User: A lone arginine stands among isoleucines and glutamates on a helical face of the acyl carrier protein from Ruminococcus gnavus. How do edits change the fit of a nanobody to that face?

Target: MRYRNMEIENEIRKIVCSHVDVVLDPDKIQNNGTFDLLGINSINFIRIIIELEEKYSCEFDIDMLSFDAYPNFGEFVKYVKSIVPEN

Starting nanobody: EVQLQASGGGLVQAGGSLRLSCAASGSIFYIAAMAWYRQSPGKERELVAKSTDIRTTYADSVKGRFTISNDAAKNTVDLQMNSLKPEDTAVYYCNAEIIREIGGQLYRDNVWGQGTQVTVSS

A model of the two together, with the target as the first chain:
């Protein structure tokens, strides 16, 4: 359980970094960081979501498709963990 | 408001080839996936091939024989079907998983084409 949760967060960090134009170290994304500081827009955010949904066989709620739904990166990670299937 | 138009079906002898094409039109914010499904009489609709920006997936029964490809500039997805077998006989449907924007909000939609008959004679 703890091991799986750390793997999910690390994958989220990698996937986010792979879709932004700004060169980022995944380990340096702050939990209280906002998505506008990461160079996120509506298009690359949807791409991040779709990749996560495919990887974890999950589906984001309709209200959670916009980066504006998340106060910061940490809340995004928390949401993704909450919808990933237990197996 | 979003429509999928499929074409390219028909009758072909076993061992032959067909190419299906599907074009998406209408008000689309983002196309998350385009796919081909098929349905034989008395059976459930099954995935044949699916294409996203990230990966392509095929049903085991068609791997190595069918190839899905898309053209983002034309919003089209094609299915090249080679080495056709009688068991490939089915109605083939294209499908798109899209995102729409309405009133500043994003919405998922799942759109289906009409289907096109593929018949493979022995």
């Amino acid at each position: 359980m703890r091991y799986r949760n750390m793997e999910i967060e690390n994958e989220i960090r990698k996937i986010v970094c792979s879709h932004v134009d700004v060169v980022l170290d995944p380990d340096k994304i702050q939990n209280n960081g906002t998505f506008d500081l990461l160079g996120i827009n509506s298009i690359n955010f949807i791409r991040i979501i779709i990749e996560l949904e495919e990887k974890y066989s999950c589906e984001f709620d309709i209200d959670m498709l916009s980066f504006d739904a998340y106060p910061n990166f940490g809340e995004f990670v928390k949401y993704v963990k909450s919808i990933v299937p237990e197996n | 408001e979003v429509q999928l138009q499929a074409s390219g079906g028909g009758l072909v002898q076993a061992g032959g080839s067909l190419r299906l094409s599907c074009a998406a039109s209408g008000s689309i914010f983002y196309i998350a996936a385009m796919a081909w499904y098929r349905q034989s009489p008395g059976k459930e609709r099954e995935l044949v091939a699916k294409s996203t920006d990230i990966r392509t997936t095929y049903a085991d029964s068609v791997k190595g024989r069918f190839t899905i490809s898309n053209d983002a500039a034309k919003n089209t997805v094609d299915l090249q079907m080679n080495s056709l077998k009688p068991e490939d006989t089915a109605v083939y449907y294209c499908n798109a998983e899209i995102i729409r924007e309405i009133g500043g909000q994003l919405y998922r939609d799942n759109v289906w084409g009409q289907g096109t008959q593929v018949t493979v004679s022995s």

Reply: Every structure and outcome here comes from computed predictions, with no affinity measured. Numbering runs sequentially along each chain, without an antibody scheme.

That arginine is the target's R47. Near it lie the hydrophobic I43, I46 and I50 and the acidic E51, E53 and E54, while the following loop carries E59, I62 and L65. Each trial edits the nanobody and is compared with the best design so far.

User: What does R108→H do in CDR3?

Reply: It is predicted to diminish binding. The binder's R108 forms salt bridges with the target's E53 and E59, whereas the histidine variant cannot be placed with confidence. Histidine is shorter and mostly uncharged, so it probably cannot serve both carboxylates. R108 stays.

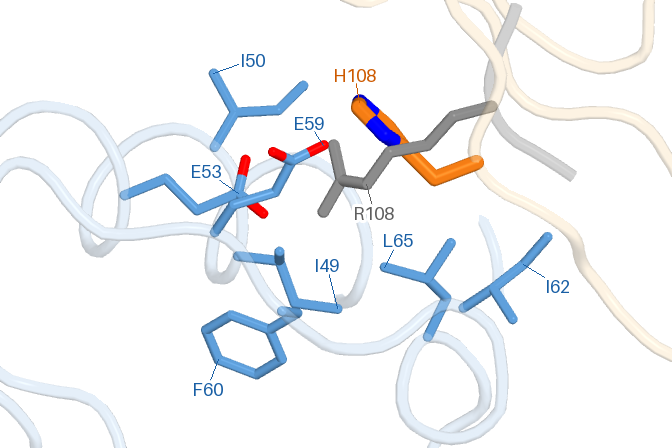
R108→H near the target's E53 and E59, with the old side chain gray, the new one orange and target residues blue. Dashes in these pictures mark polar contacts in a single prediction; the description keeps to bonds found in a majority of the models.

User: And L106→F, in the same loop?

Reply: This edit is superior by the score and carries forward. Leucine rests against the target's I46 and L65, while phenylalanine meets L65 and S66. The broad ring may cover this largely hydrophobic patch more fully.

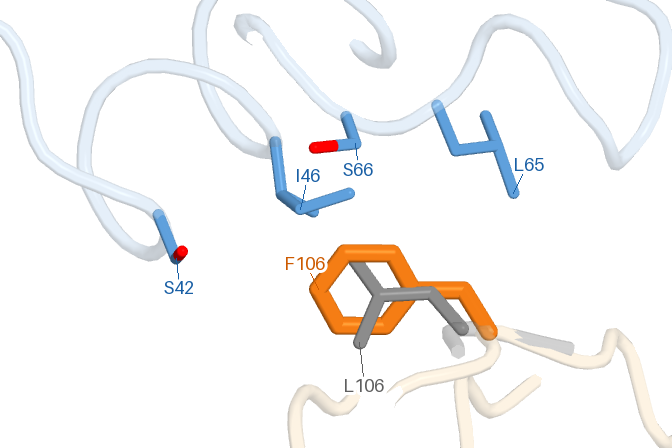
L106→F beside the target's S42, I46, L65 and S66.

User: What about Y30→F in CDR1?

Reply: It is inferior by the score, so Y30 stays. Tyrosine lies across the target's I46, R47 and I50, and with phenylalanine the pose becomes uncertain. Only a hydroxyl is removed, and it makes no evident hydrogen bond, so the contacts leave this result unexplained.

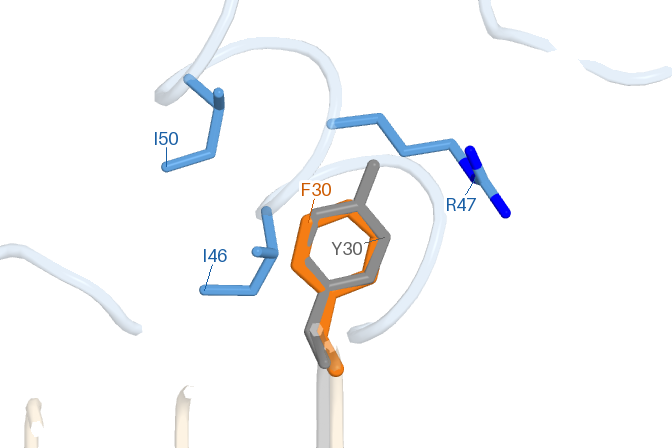
Y30→F with the target's I46, R47 and I50.

User: How does Q105→R fare in CDR3?

Reply: The score is essentially unchanged, and Q105 is retained. Glutamine only grazes the target's D63, while arginine forms a salt bridge with it. At the edge of an interface, such a pair may barely repay the cost of displacing water.

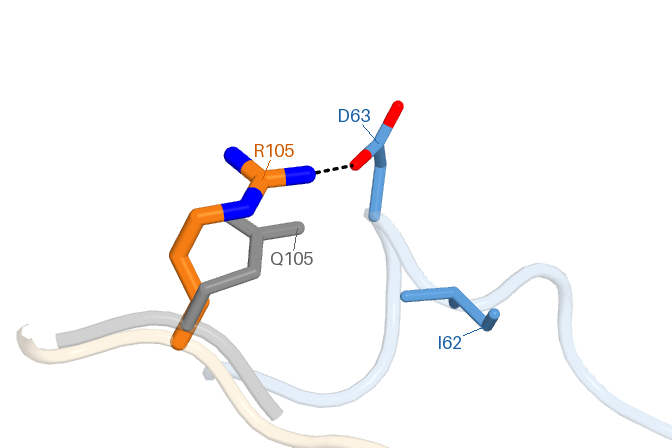
Q105→R near the target's I62 and D63.

User: What happens with I54→Q in CDR2?

Reply: It is predicted to boost binding and joins F106 in the best design so far. Isoleucine leans on the target's E51 and E54. Glutamine keeps both contacts and adds a hydrogen bond to E51, suggesting that an amide suits these acidic neighbors better than a hydrocarbon does.

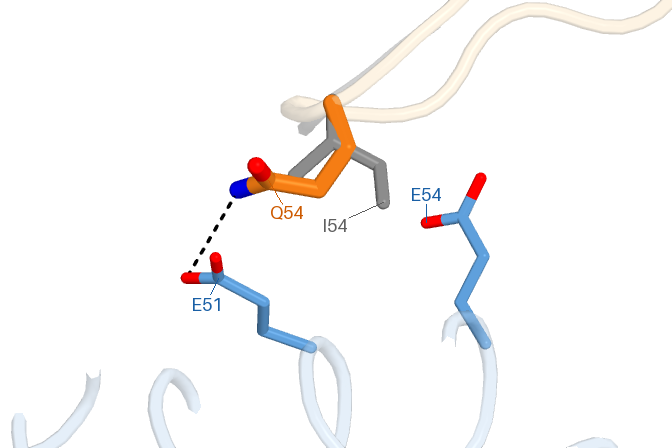
I54→Q against the target's E51 and E54.

User: And D53→E, next door on the binder?

Reply: The variant is superior by the score, so this edit is kept too. Aspartate pairs with the target's R47 in the starting model, but hardly reaches it in the best design so far. Glutamate makes the salt bridge, presumably because its extra methylene carries the same charge farther.

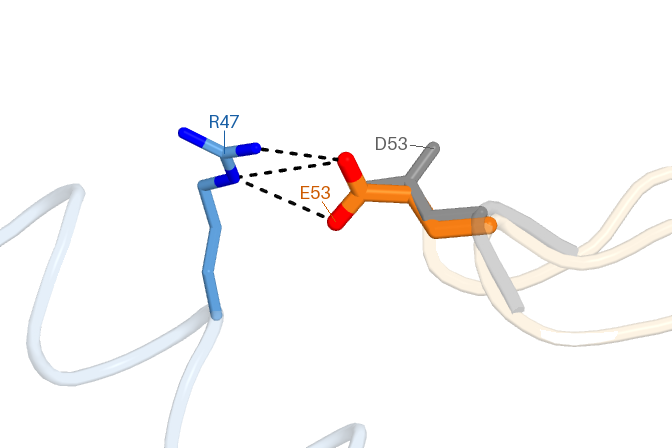
D53→E facing the target's R47.

User: What if Q54→I now restores the original residue?

Reply: That is predicted to diminish binding sharply, and Q54 remains. Isoleucine still touches the target's E51 and E54, but the hydrogen bond to E51 disappears. This supports the value of a polar partner there, even with the neighboring glutamate installed on the binder.

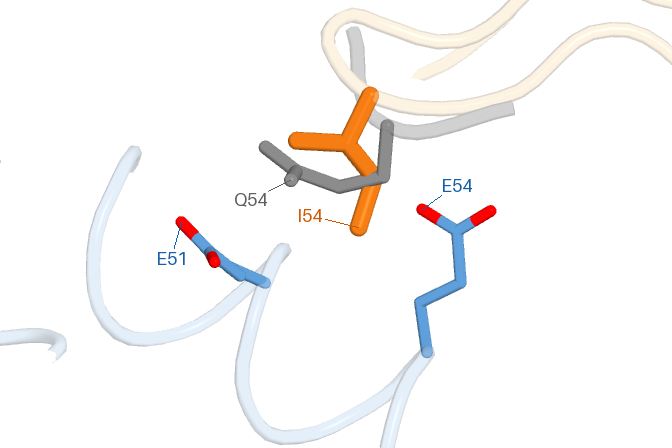
Q54→I alongside the target's E51 and E54.

User: And the reversion F106→L?

Reply: By the score, leucine is inferior, so F106 stays. The ring by now spans the target's S42, I46, L65 and S66, of which leucine holds only L65. Elsewhere, the binder's Y107 gains contact with the target's I62, while Y30 leaves I43. Wider coverage again seems to favor phenylalanine.

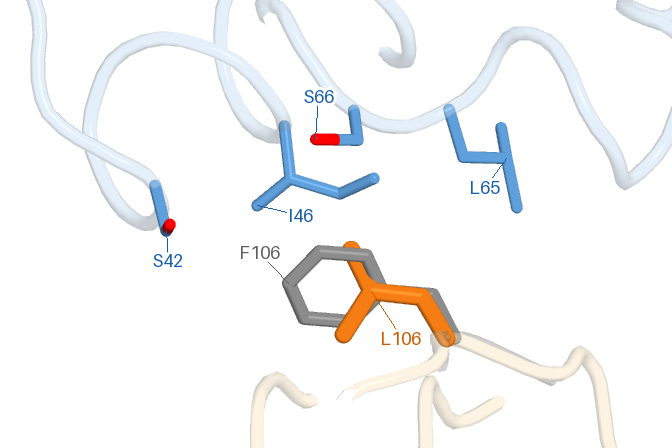
F106→L among the target's S42, I46, L65 and S66.

User: What does A32→M do in CDR1?

Reply: It is far inferior by the score and is dropped. Both side chains touch the target's I50, but with methionine the binder's F29 loses I46, and Y30 loses I43 and I50. The longer chain probably props the loop away from the helix.

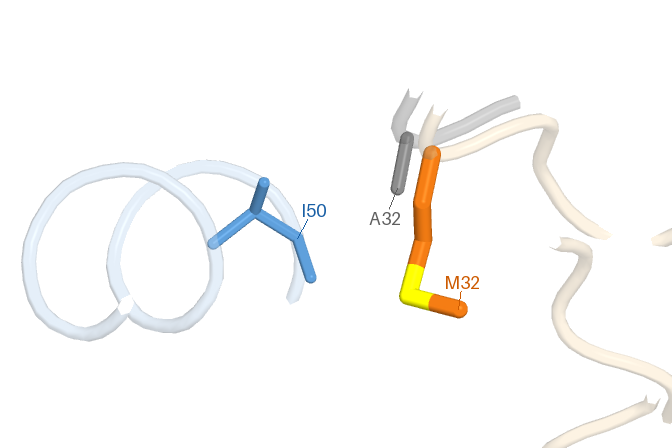
A32→M next to the target's I50.

User: How about R55→N in CDR2?

Reply: Predicted binding stays about level, and R55 is kept. Arginine's salt bridge with the target's E54 gives way to a hydrogen bond from asparagine, which also rests against that glutamate. A positive charge appears optional here.

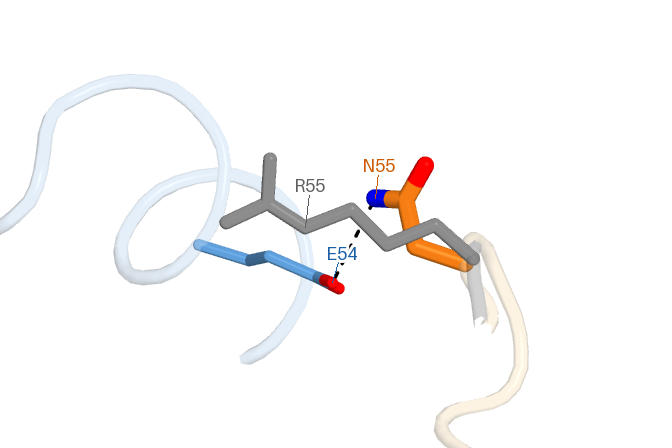
R55→N with the target's E54.

User: What comes of I99→Y in CDR3?

Reply: The edit is predicted to diminish binding and is set aside. Isoleucine touches the target's I46, and tyrosine extends to I50 and L65 as well. Other CDR3 residues gain contacts, including a hydrogen bond from Q105 to the backbone of the target's I62. However, the binder's F29 loses I46, and T52 loses both its hydrogen bond and its packing with the target's E54. The ring may shift the binder toward CDR3 at the other loops' expense.

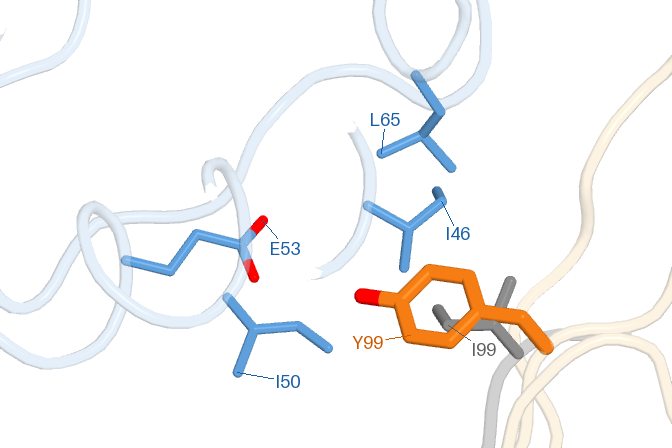
I99→Y near the target's I46, I50 and L65.

User: And Q54→Y in CDR2?

Reply: Tyrosine is inferior by the score, leaving Q54 in place. It still lies against the target's E51 and E54, but trades the hydrogen bond to E51 for bonds to H19 and the backbone of R47. The binder's F106 also loses the target's I46. Apparently the new bonds do not make up for these losses.

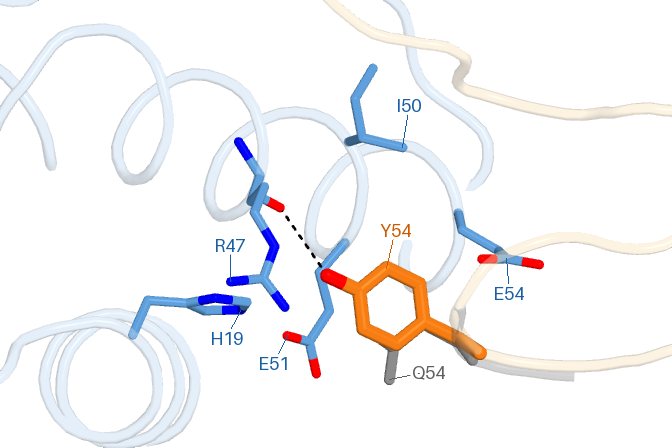
Q54→Y with the target's H19, R47, E51 and E54.

User: What about R55→Y?

Reply: It is predicted to diminish binding, so arginine remains. Tyrosine touches the target's E54 without a salt bridge. Since neutral asparagine is tolerated, lost charge alone is an unlikely cause, and the rigid ring may simply fit poorly.

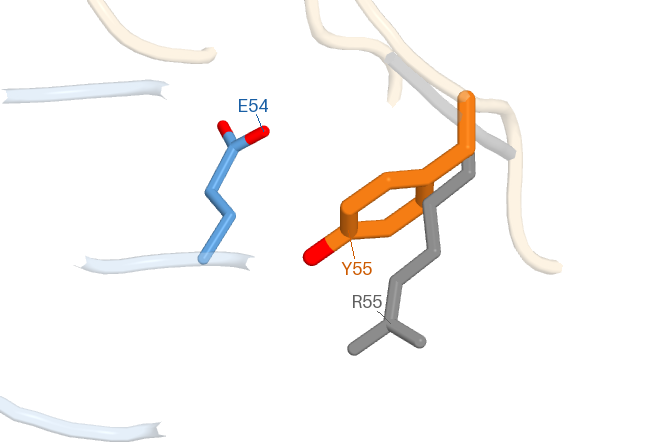
R55→Y beside the target's E54.

User: How does Y30→L turn out in CDR1?

Reply: The score marks it as inferior, and Y30 is retained. Tyrosine covers the target's I43, I46, R47 and I50, whereas leucine reaches only I46 and R47, although the binder's Y107 picks up I62. Lost coverage may contribute, but the phenylalanine result suggests that a ring alone is not enough either.

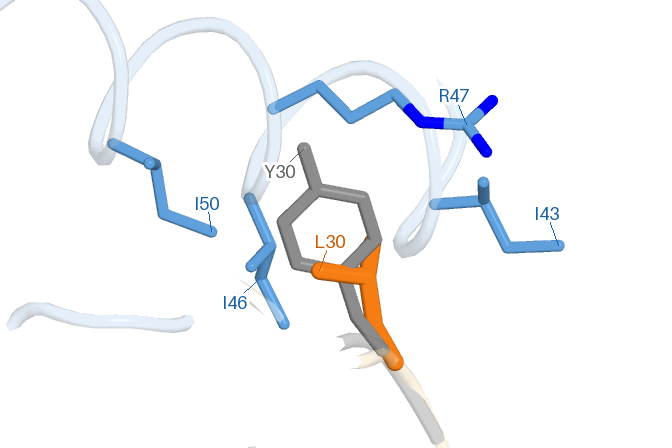
Y30→L across the target's I43, I46, R47 and I50.

User: And A32→L?

Reply: It is predicted to diminish binding greatly, so A32 stays. Alanine's methyl group sits against the target's I50, while leucine leaves no reliable binding arrangement. Together with the methionine result, this suggests too little room for a large side chain.

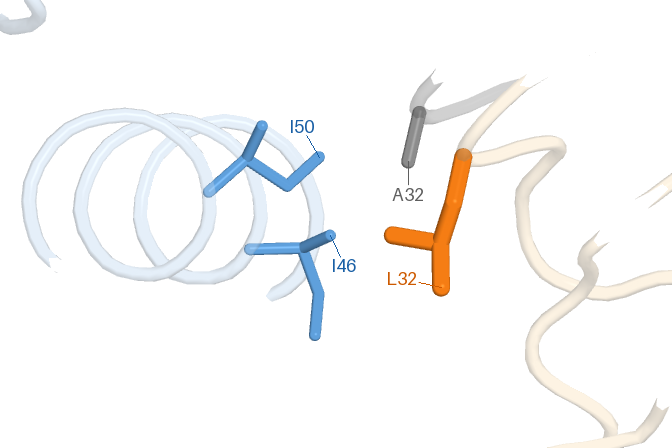
A32→L near the target's I46 and I50.

User: What does F29→T do in that loop?

Reply: It is inferior by a wide margin on the score and is discarded. Phenylalanine nestles against the target's S42, I43 and I46, while threonine just brushes I43. The binder's Y30 also loses I43, though R108 gains L65. A small polar residue likely leaves this hydrophobic end of the helix uncovered.

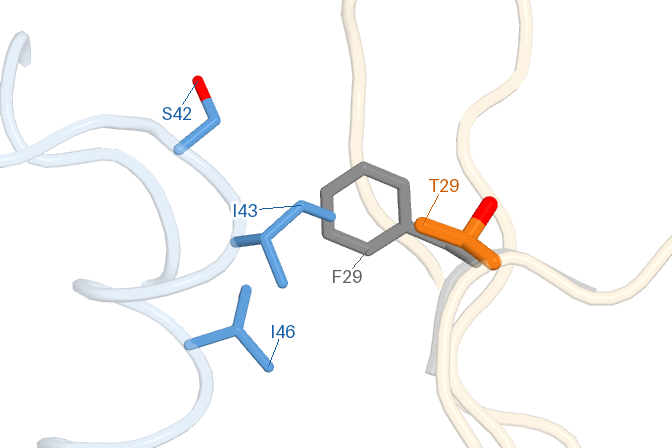
F29→T with the target's S42, I43 and I46.

User: What about R108→Y in CDR3?

Reply: A large drop in binding is predicted, and R108 stays. In the best design so far, arginine bridges the target's E53 and E59, lies along E59 and I62, and hydrogen-bonds to the backbone of F60. The tyrosine variant yields no trustworthy pose. Like histidine, it probably cannot match arginine's combination of reach, charge and hydrogen-bond donors.

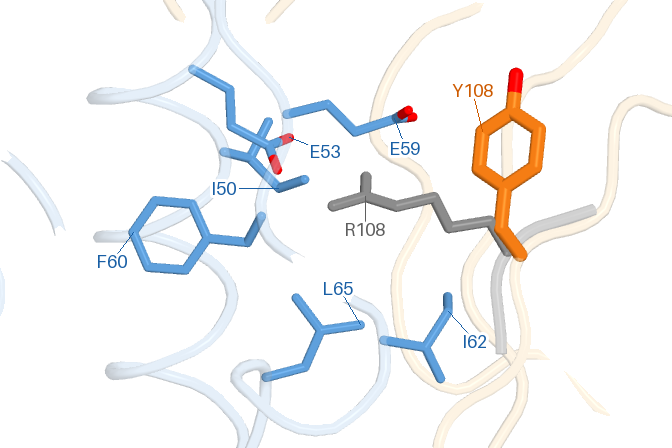
R108→Y, laid onto the earlier design's pose, with the target's E53, E59, F60 and I62.

User: And R55→M in CDR2?

Reply: It is about even by the score, so R55 remains. Methionine rests against the target's E54 with no polar bond. Arginine, asparagine and methionine thus perform similarly, which points to tyrosine's shape as its likely drawback.

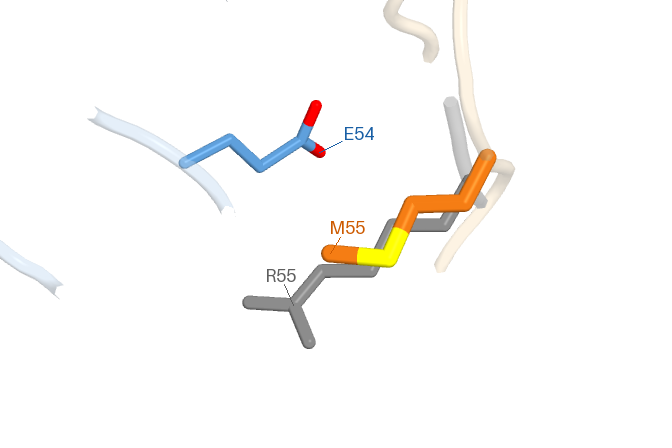
R55→M against the target's E54.

User: Which design is best overall?

Reply: The one carrying D53→E + I54→Q + L106→F. It is far superior to the start by the score, though its predicted interface is only moderately confident.

Final nanobody: EVQLQASGGGLVQAGGSLRLSCAASGSIFYIAAMAWYRQSPGKERELVAKSTEQRTTYADSVKGRFTISNDAAKNTVDLQMNSLKPEDTAVYYCNAEIIREIGGQFYRDNVWGQGTQVTVSS

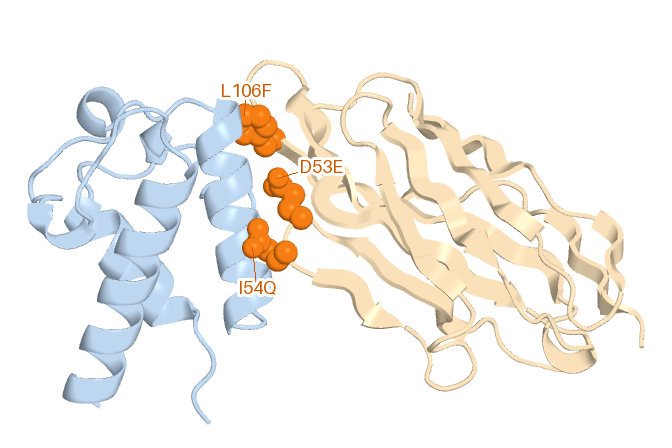
The whole final complex, with the target pale blue, the binder pale orange and the side chains that differ from the start as orange spheres.

User: So what does this target want from a binder?

Reply: The predictions favor aromatic cover over its hydrophobic surface: the binder's F29 and Y30 along the target's I43, I46 and I50, and F106 reaching across to L65. Beside these, binder position 32 needs to stay small, and position 99 does better with isoleucine than tyrosine.

Around that core, they favor well-placed polar partners: glutamate at binder position 53 for the target's R47, glutamine at 54 for its E51, and arginine at 108 for its E53 and E59. Binder positions 55 and 105 are more permissive, and their salt bridges bring no clear predicted gain.

They argue against enlarging the binder's A32, trimming F29, Y30 or F106, replacing R108 with a ring, or putting tyrosine at 54, 55 or 99. Extra contacts can come at the price of those that already hold the loops against the target.